How can a small helical protein hold a surface where greasy side chains, charged groups and exposed loop backbone lie side by side? That is the problem posed by this site on a bacterial sugar ABC transporter ATP-binding protein.

Target sequence: MAIEMTGISKSYGAVKAIEGVDFTVEPGEIVGLVGDNGAGKSTLIKCLSGVLQPDEGEIVVDGQRRQFRTPNEARAAGIETLYQDLALSDGLNVAMNVFLGREVTTRGGWLKFREMHEHASRIINRFSIREVETTTYVKNISGGQRQVVALARTLGFGSRYVILDEPTSALSPAAADEVIEVVRNLREEGFGVVMITHNVPHAFETTDRIVVMHLGEIAGERVTREATHQEIVSLVMGAQRIADESPPPADRS

Starting minibinder, 85 residues: SKREEMEKRERELIRRLRELEEFGMGLEDQYEDVANFYDLTPEEQKEMLKNHPLAKELREYIEADKEFAKVFKELVELRREMREQ

Here is the predicted structure of the unmutated complex.
Amino acid sequence: MAIEMTGISKSYGAVKAIEGVDFTVEPGEIVGLVGDNGAGKSTLIKCLSGVLQPDEGEIVVDGQRRQFRTPNEARAAGIETLYQDLALSDGLNVAMNVFLGREVTTRGGWLKFREMHEHASRIINRFSIREVETTTYVKNISGGQRQVVALARTLGFGSRYVILDEPTSALSPAAADEVIEVVRNLREEGFGVVMITHNVPHAFETTDRIVVMHLGEIAGERVTREATHQEIVSLVMGAQRIADESPPPADRS
Amino acid sequence: SKREEMEKRERELIRRLRELEEFGMGLEDQYEDVANFYDLTPEEQKEMLKNHPLAKELREYIEADKEFAKVFKELVELRREMREQ
């Protein structure tokens, strides 16, 4: 049981965005995908989410080979992606946002105003450490609460893997801590989680394993509890190559 | 453009949802009998609509609830179409 990406490559014209990338995530695991902008994180995740098709390589989800032509096909395979832009409807309140992705039935087949809010509250409370007022417009809630609303909207559809694209970016420390707790709750629920981030401290706070990308390739991988911040920063910067550079002996051909 | 037309329609649907919710929940907040209406049996509901002093308000509430469901379903379908564009 896992997502397994093997030899994934993708180019845009003459520019290779990623090349030969191997990547895995297991249920009940949080994997941090770390790297600077331009390292290939977005391209890799777009391949996994069905937004892009890789030029080479294979994707296997829970033992089944997949070729995702659309995001709907990746969702059907159990992969939900929450992009940095969560695509919430800022003009709608929390309850309405939750039900944008759900079929709603009531006694008699119609949506009841208060029942919508009651159902939304129950779904949200499974993931949030704080209550969220369901009548509040989503433009007025915290970044952590926005993550919970987006998860509540999507995770009732047979999801087993969740990809979170920069979920702590541009948040206050308190809001980032909220989001980190949400991510831990996903692991406790048995999801395989991929957290894409350039924030090394947040990766250390959240993940079981850190996979580092640099210049479109995997630069290294570490078990989070066994790694140091310095090791990961070095991989992100590519400094291991620089630190290891000595002039080669003459005539090494 | 077609994308701009879809975005305009989306805003119209969102505005209508807000209006309907504010109206319906406003009636619920003002009148306990409206707030409790759907907790009643179908026979009790029919009796209230015939004879209750708030029968007009109850009919308006029911119509708002029905329209809300229609508009909401329409918004869901529109957003699906927009993702495919």

All structures and binding outcomes here are computational estimates, and none has been measured. Each variant is made from the current lead, initially the starting design, and compared with it.

Does E to R at binder position 21 raise, lower or preserve binding?

Prediction: Lowers it greatly. This helix 1 glutamate hydrogen-bonds to target N93 and H117 and lies against M96 and F113. With the longer, oppositely charged arginine, the binder cannot be placed reliably.

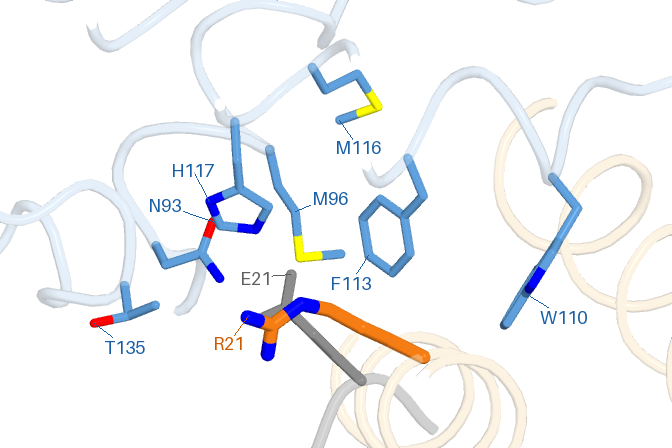
E to R at position 21 near target N93 and H117, with the old side chain gray, the new orange and target residues blue. Dashes in these pictures mark polar contacts in a single prediction; only those that persist from model to model count as bonds in the text.

Would the variant with Y to D at position 38 bind the target better or worse than the current lead?

Prediction: Neither; about the same. Both helix 2 side chains touch target K112, though aspartate also nears the like charge of E115. The ring seems dispensable, but the lead stands.

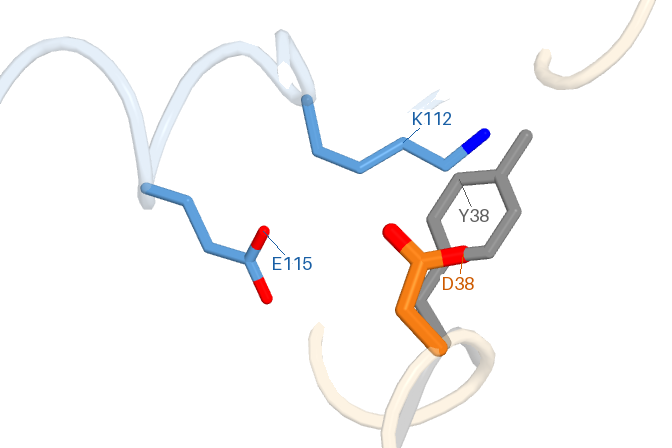
Y to D at position 38, with target K112 and E115.

How would R to L at position 79 change the interaction?

Prediction: It would strengthen it. This helix 4 arginine hydrogen-bonds to target S89 and the A87 backbone, but sits near positive R153. Leucine gives up those bonds and keeps contact with target L100, so relief of repulsion may explain the gain. L79 is carried forward.

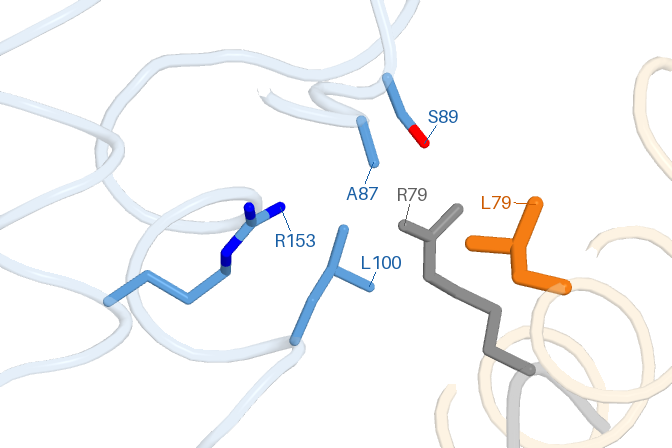
R to L at position 79, with target A87, S89, L100 and R153.

Does a variant with R to W at position 18, Q to H at 45 and A to E at 69 bind less or more avidly?

Prediction: Less avidly. Tryptophan keeps arginine's contact with target Y137, adding L92, N93, M96 and a hydrogen bond to the G91 backbone. Binder positions 45 and 69 lose their glancing contacts. The contacts do not clearly explain the decline.

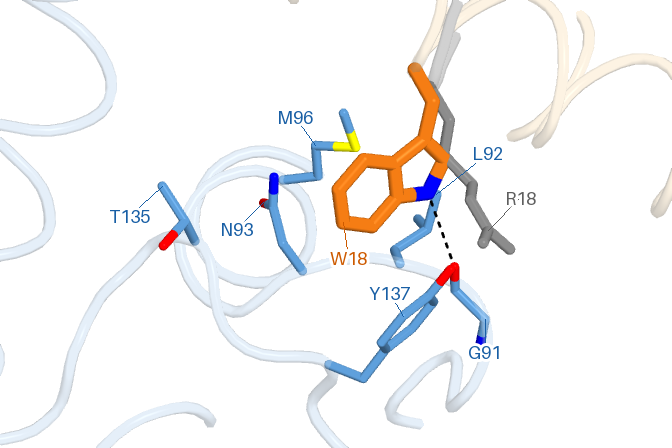
R to W at position 18, with target G91, M96 and Y137.

Do R to L at position 18, E to Y at 21 and A to N at 69 raise, lower or preserve binding?

Prediction: They lower it sharply. Leucine trades target Y137 for M96, asparagine meets W110, and tyrosine keeps the hydrogen bond to H117 but loses that to N93. Losing glutamate may matter, though no substitution is isolated.

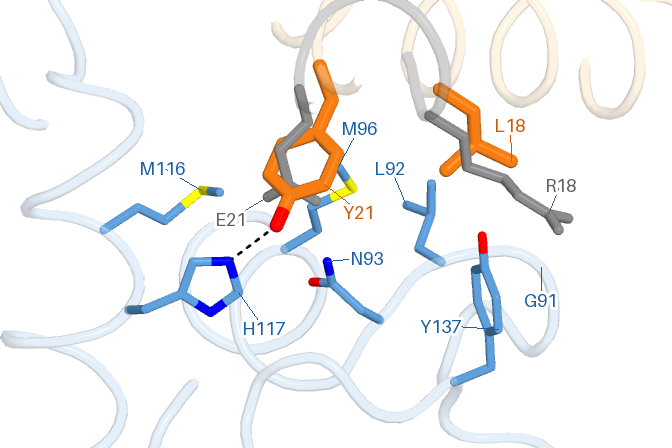
E to Y at position 21 and R to L at 18, with target N93, M96 and H117.

Would a variant with E to F at position 21, F to K at 68 and R to E at 83 bind better or worse than the current lead?

Prediction: Far worse. No dependable complex emerges. Binder R83 only grazes the target, but F68 nestles among target M96, L111, F113 and M116. Placing a charge there while removing the hydrogen bonds of binder E21 is plausibly costly.

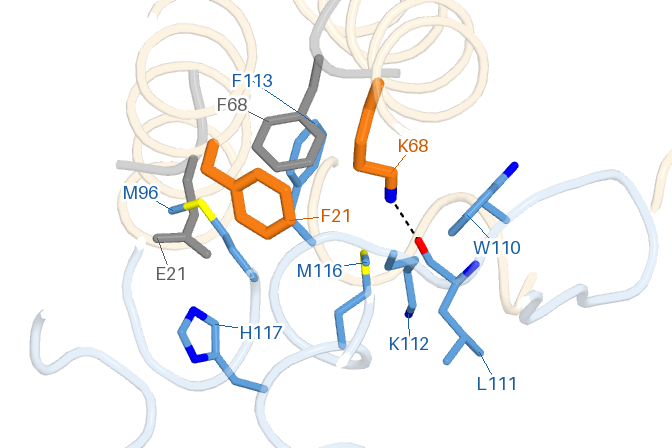
E to F at position 21 and F to K at 68, with target M96, F113 and H117.

How would E to A at position 21, Y to K at 61 and D to Y at 65 change the interaction?

Prediction: It would weaken it severely. In the lead, Y61 touches target F113 and D65 bonds to the target's L111 backbone; the variant's placement is uncertain. Blame cannot be apportioned, but again a large loss accompanies removal of binder E21.

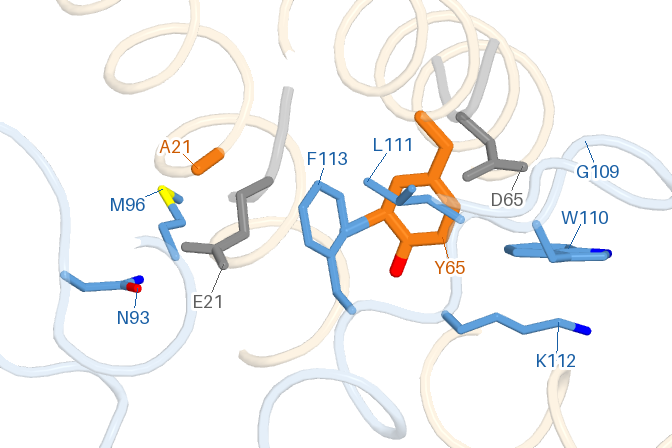
D to Y at position 65 and E to A at 21, with target N93, W110 and L111.

With E to Q at position 10, Y to L at 38 and F to L at 68, does the design bind less or more avidly?

Prediction: Less avidly. Position 10 is peripheral, and position 38 keeps target W110 and K112. Leucine at 68 no longer reaches target M96 or M116, making it the likeliest cause.

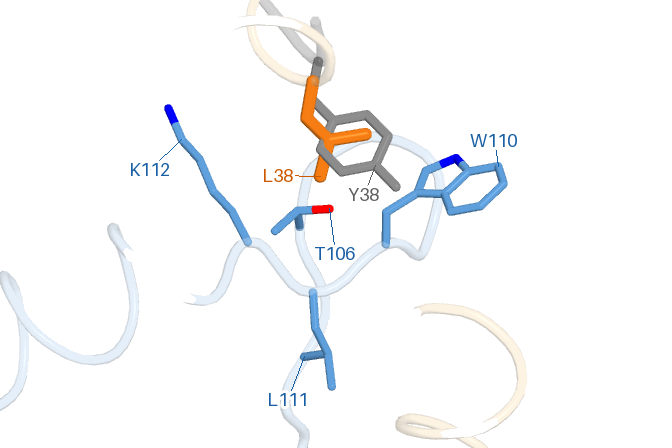
Y to L at position 38, with target W110 and K112.

Does I to R at position 14 raise, lower or preserve binding?

Prediction: Lowers it greatly. Isoleucine in helix 1 rests against target G91 and L92, and with arginine no convincing arrangement appears. This nonpolar contact probably cannot accommodate a long, charged side chain.

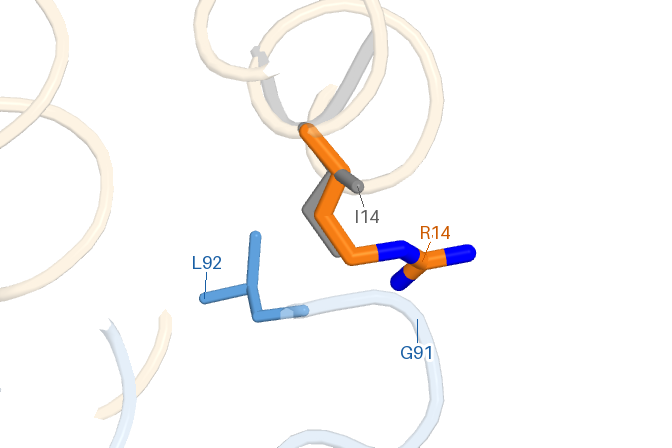
I to R at position 14, with target G91 and L92.

Would a variant with R to N at position 18, M to L at 25 and Y to D at 38 bind better or worse than the current lead?

Prediction: Better. Position 18 exchanges contact with target Y137 for a hydrogen bond to the G91 backbone. Leucine keeps target F113 but not H117, and aspartate keeps K112 but not W110. Credit belongs to the set, and all three are carried forward.

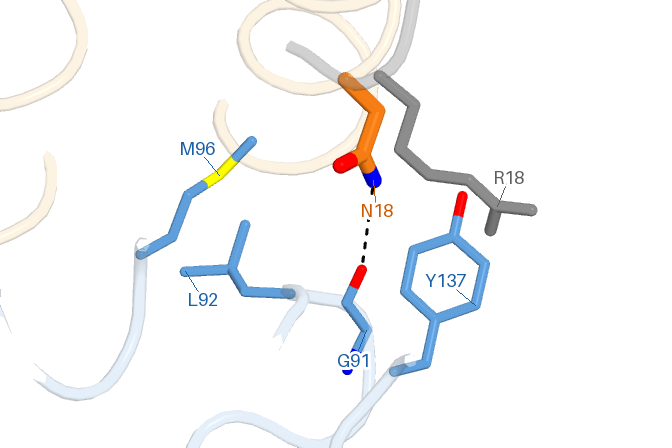
R to N at position 18, with target G91 and Y137.

How would I to E at position 14, L to V at 25 and A to K at 64 change the interaction?

Prediction: It would weaken it. Glutamate still meets target G91 and L92, valine still meets F113, and position 64 loses a faint touch on F113. Charge at 14 is a reasonable suspect, given the arginine result.

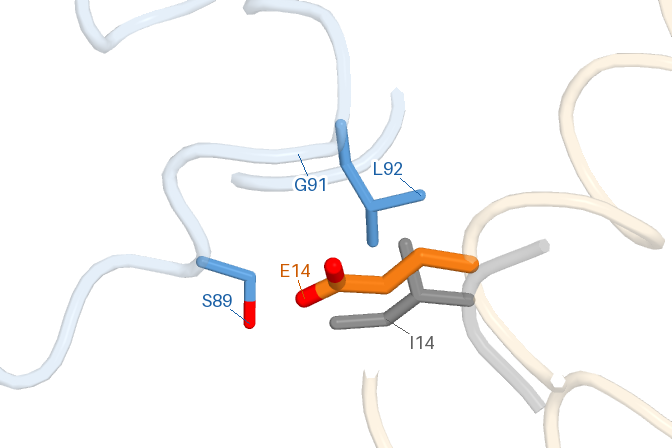
I to E at position 14, with target S89, G91 and L92.

With F to V at position 68, does the design bind less or more avidly?

Prediction: Less avidly. Phenylalanine spans target M96, F113 and M116, whereas valine reaches only F113. Being hydrophobic is apparently insufficient without the ring's reach.

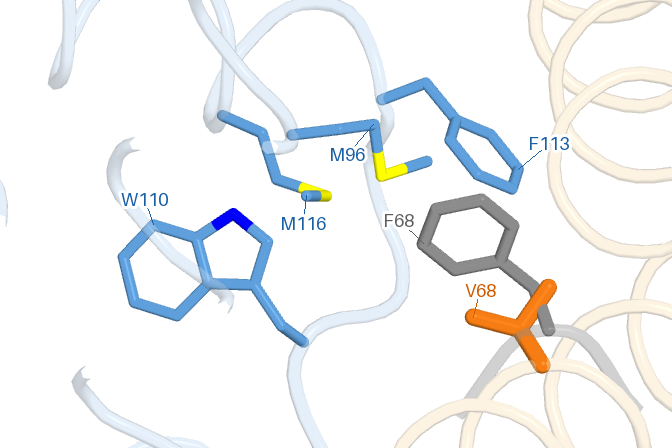
F to V at position 68, with target M96, F113 and M116.

Does L to M at position 25 raise, lower or preserve binding?

Prediction: Preserves it. Methionine keeps target F113 and regains H117 without clear benefit, so L25 stays. Since aspartate at 38 was also neutral earlier, N18 probably drove the gain those three made together.

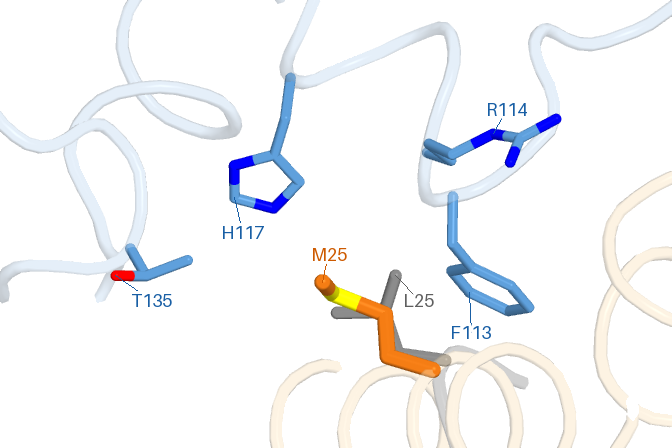
L to M at position 25, with target F113 and H117.

Would the variant with N to V at position 18 bind the target better or worse than the current lead?

Prediction: Worse. Valine's side chain cannot hydrogen-bond to the target's G91 backbone, and only brushes G91, M96 and Y137. This supports a role for the asparagine amide.

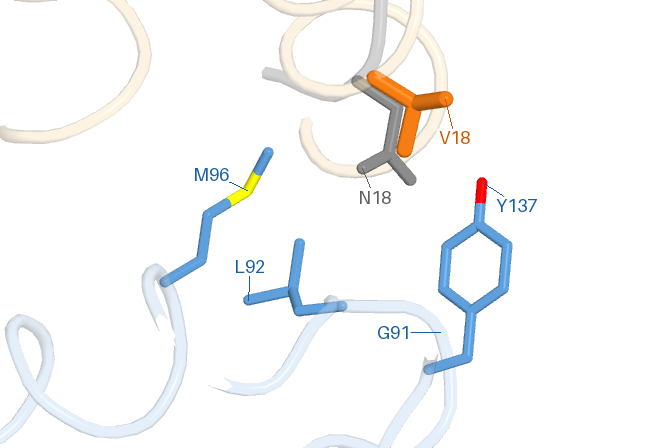
N to V at position 18, with target G91, M96 and Y137.

How would D to R at position 65 change the interaction?

Prediction: It would strengthen it. In the current lead, this helix 4 aspartate merely skims the target. Arginine lies along target G108, G109, W110 and F113, hydrogen-bonding to T106 and the W110 backbone. Its length and hydrogen-bond donors seem to suit this loop, and R65 is carried forward.

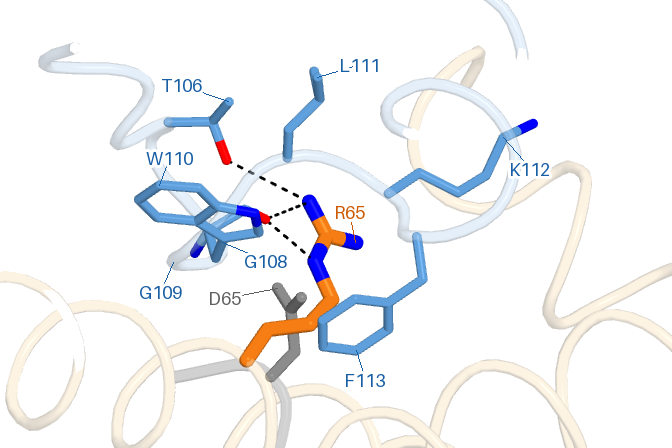
D to R at position 65, with target T106, G108, G109 and W110.

With E to S at position 28, does the design bind less or more avidly?

Prediction: Less avidly. This helix 1 glutamate lies against target K112 and F113 and bonds to the F113 and R114 backbone. Serine has only a backbone hydrogen bond with R114, and is probably too short for the rest.

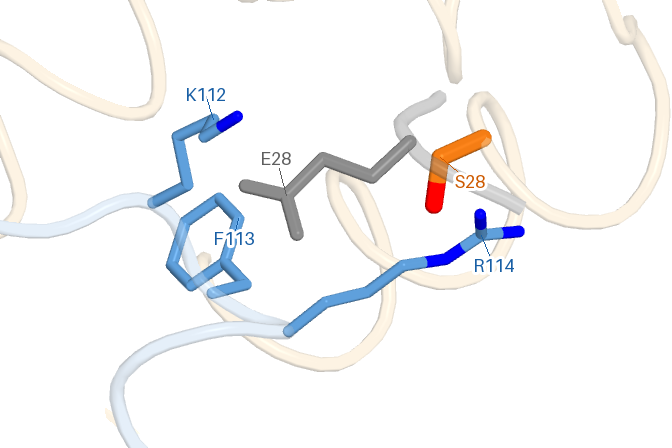
E to S at position 28, with target K112, F113 and R114.

Do E to L at position 10, R to H at 65 and L to M at 75 raise, lower or preserve binding?

Prediction: They lower it. Position 10 makes no lasting contact, and 75 still touches target L92. Histidine keeps target W110 and F113 and bonds to the L111 backbone, but loses T106, G108 and G109, the likeliest source of the decline.

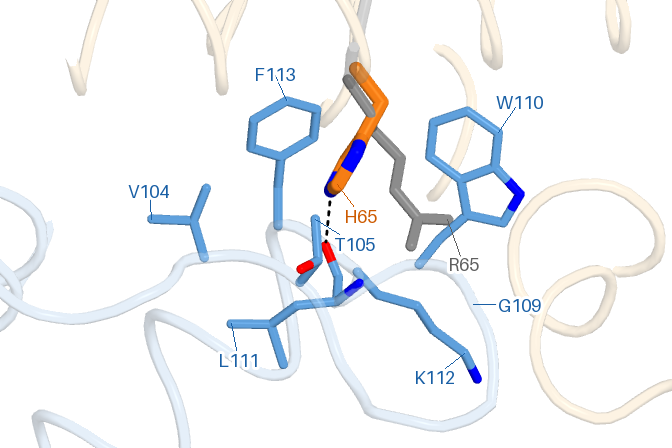
R to H at position 65, with target G109, W110, L111 and F113.

The best design overall carries N18, L25, D38, R65 and L79, and is predicted to bind far better than the start, with a confidently modelled interface.

Final sequence: SKREEMEKRERELIRRLNELEEFGLGLEDQYEDVANFDDLTPEEQKEMLKNHPLAKELREYIEARKEFAKVFKELVELLREMREQ

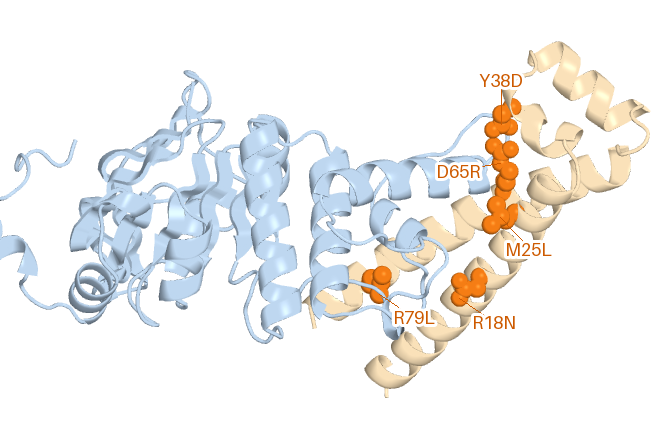
The final complex, with the target pale blue, the binder pale orange and side chains that differ from the start as orange spheres.

What, then, does this target want? The predictions favor a hydrophobic center, with binder F68 and F72 covering target M96, F99, L100, W110 and F113, and binder I14 against target G91 and L92. Around it they favor polar side chains of suitable reach: asparagine at 18 for the target's G91 backbone, glutamate at 21 for N93 and H117, glutamate at 28 for the F113 and R114 backbone, and arginine at 65 for the loop from T106 to W110. Binder D29 pairs with target R114, though, like F72, it is never varied.

Position 25 accepts leucine or methionine, and 38 accepts tyrosine or aspartate. At 79, the predictions prefer leucine to an arginine close to target R153. They argue against charge at 14, smaller side chains at 28 or 68, valine at 18 and replacing the glutamate at 21.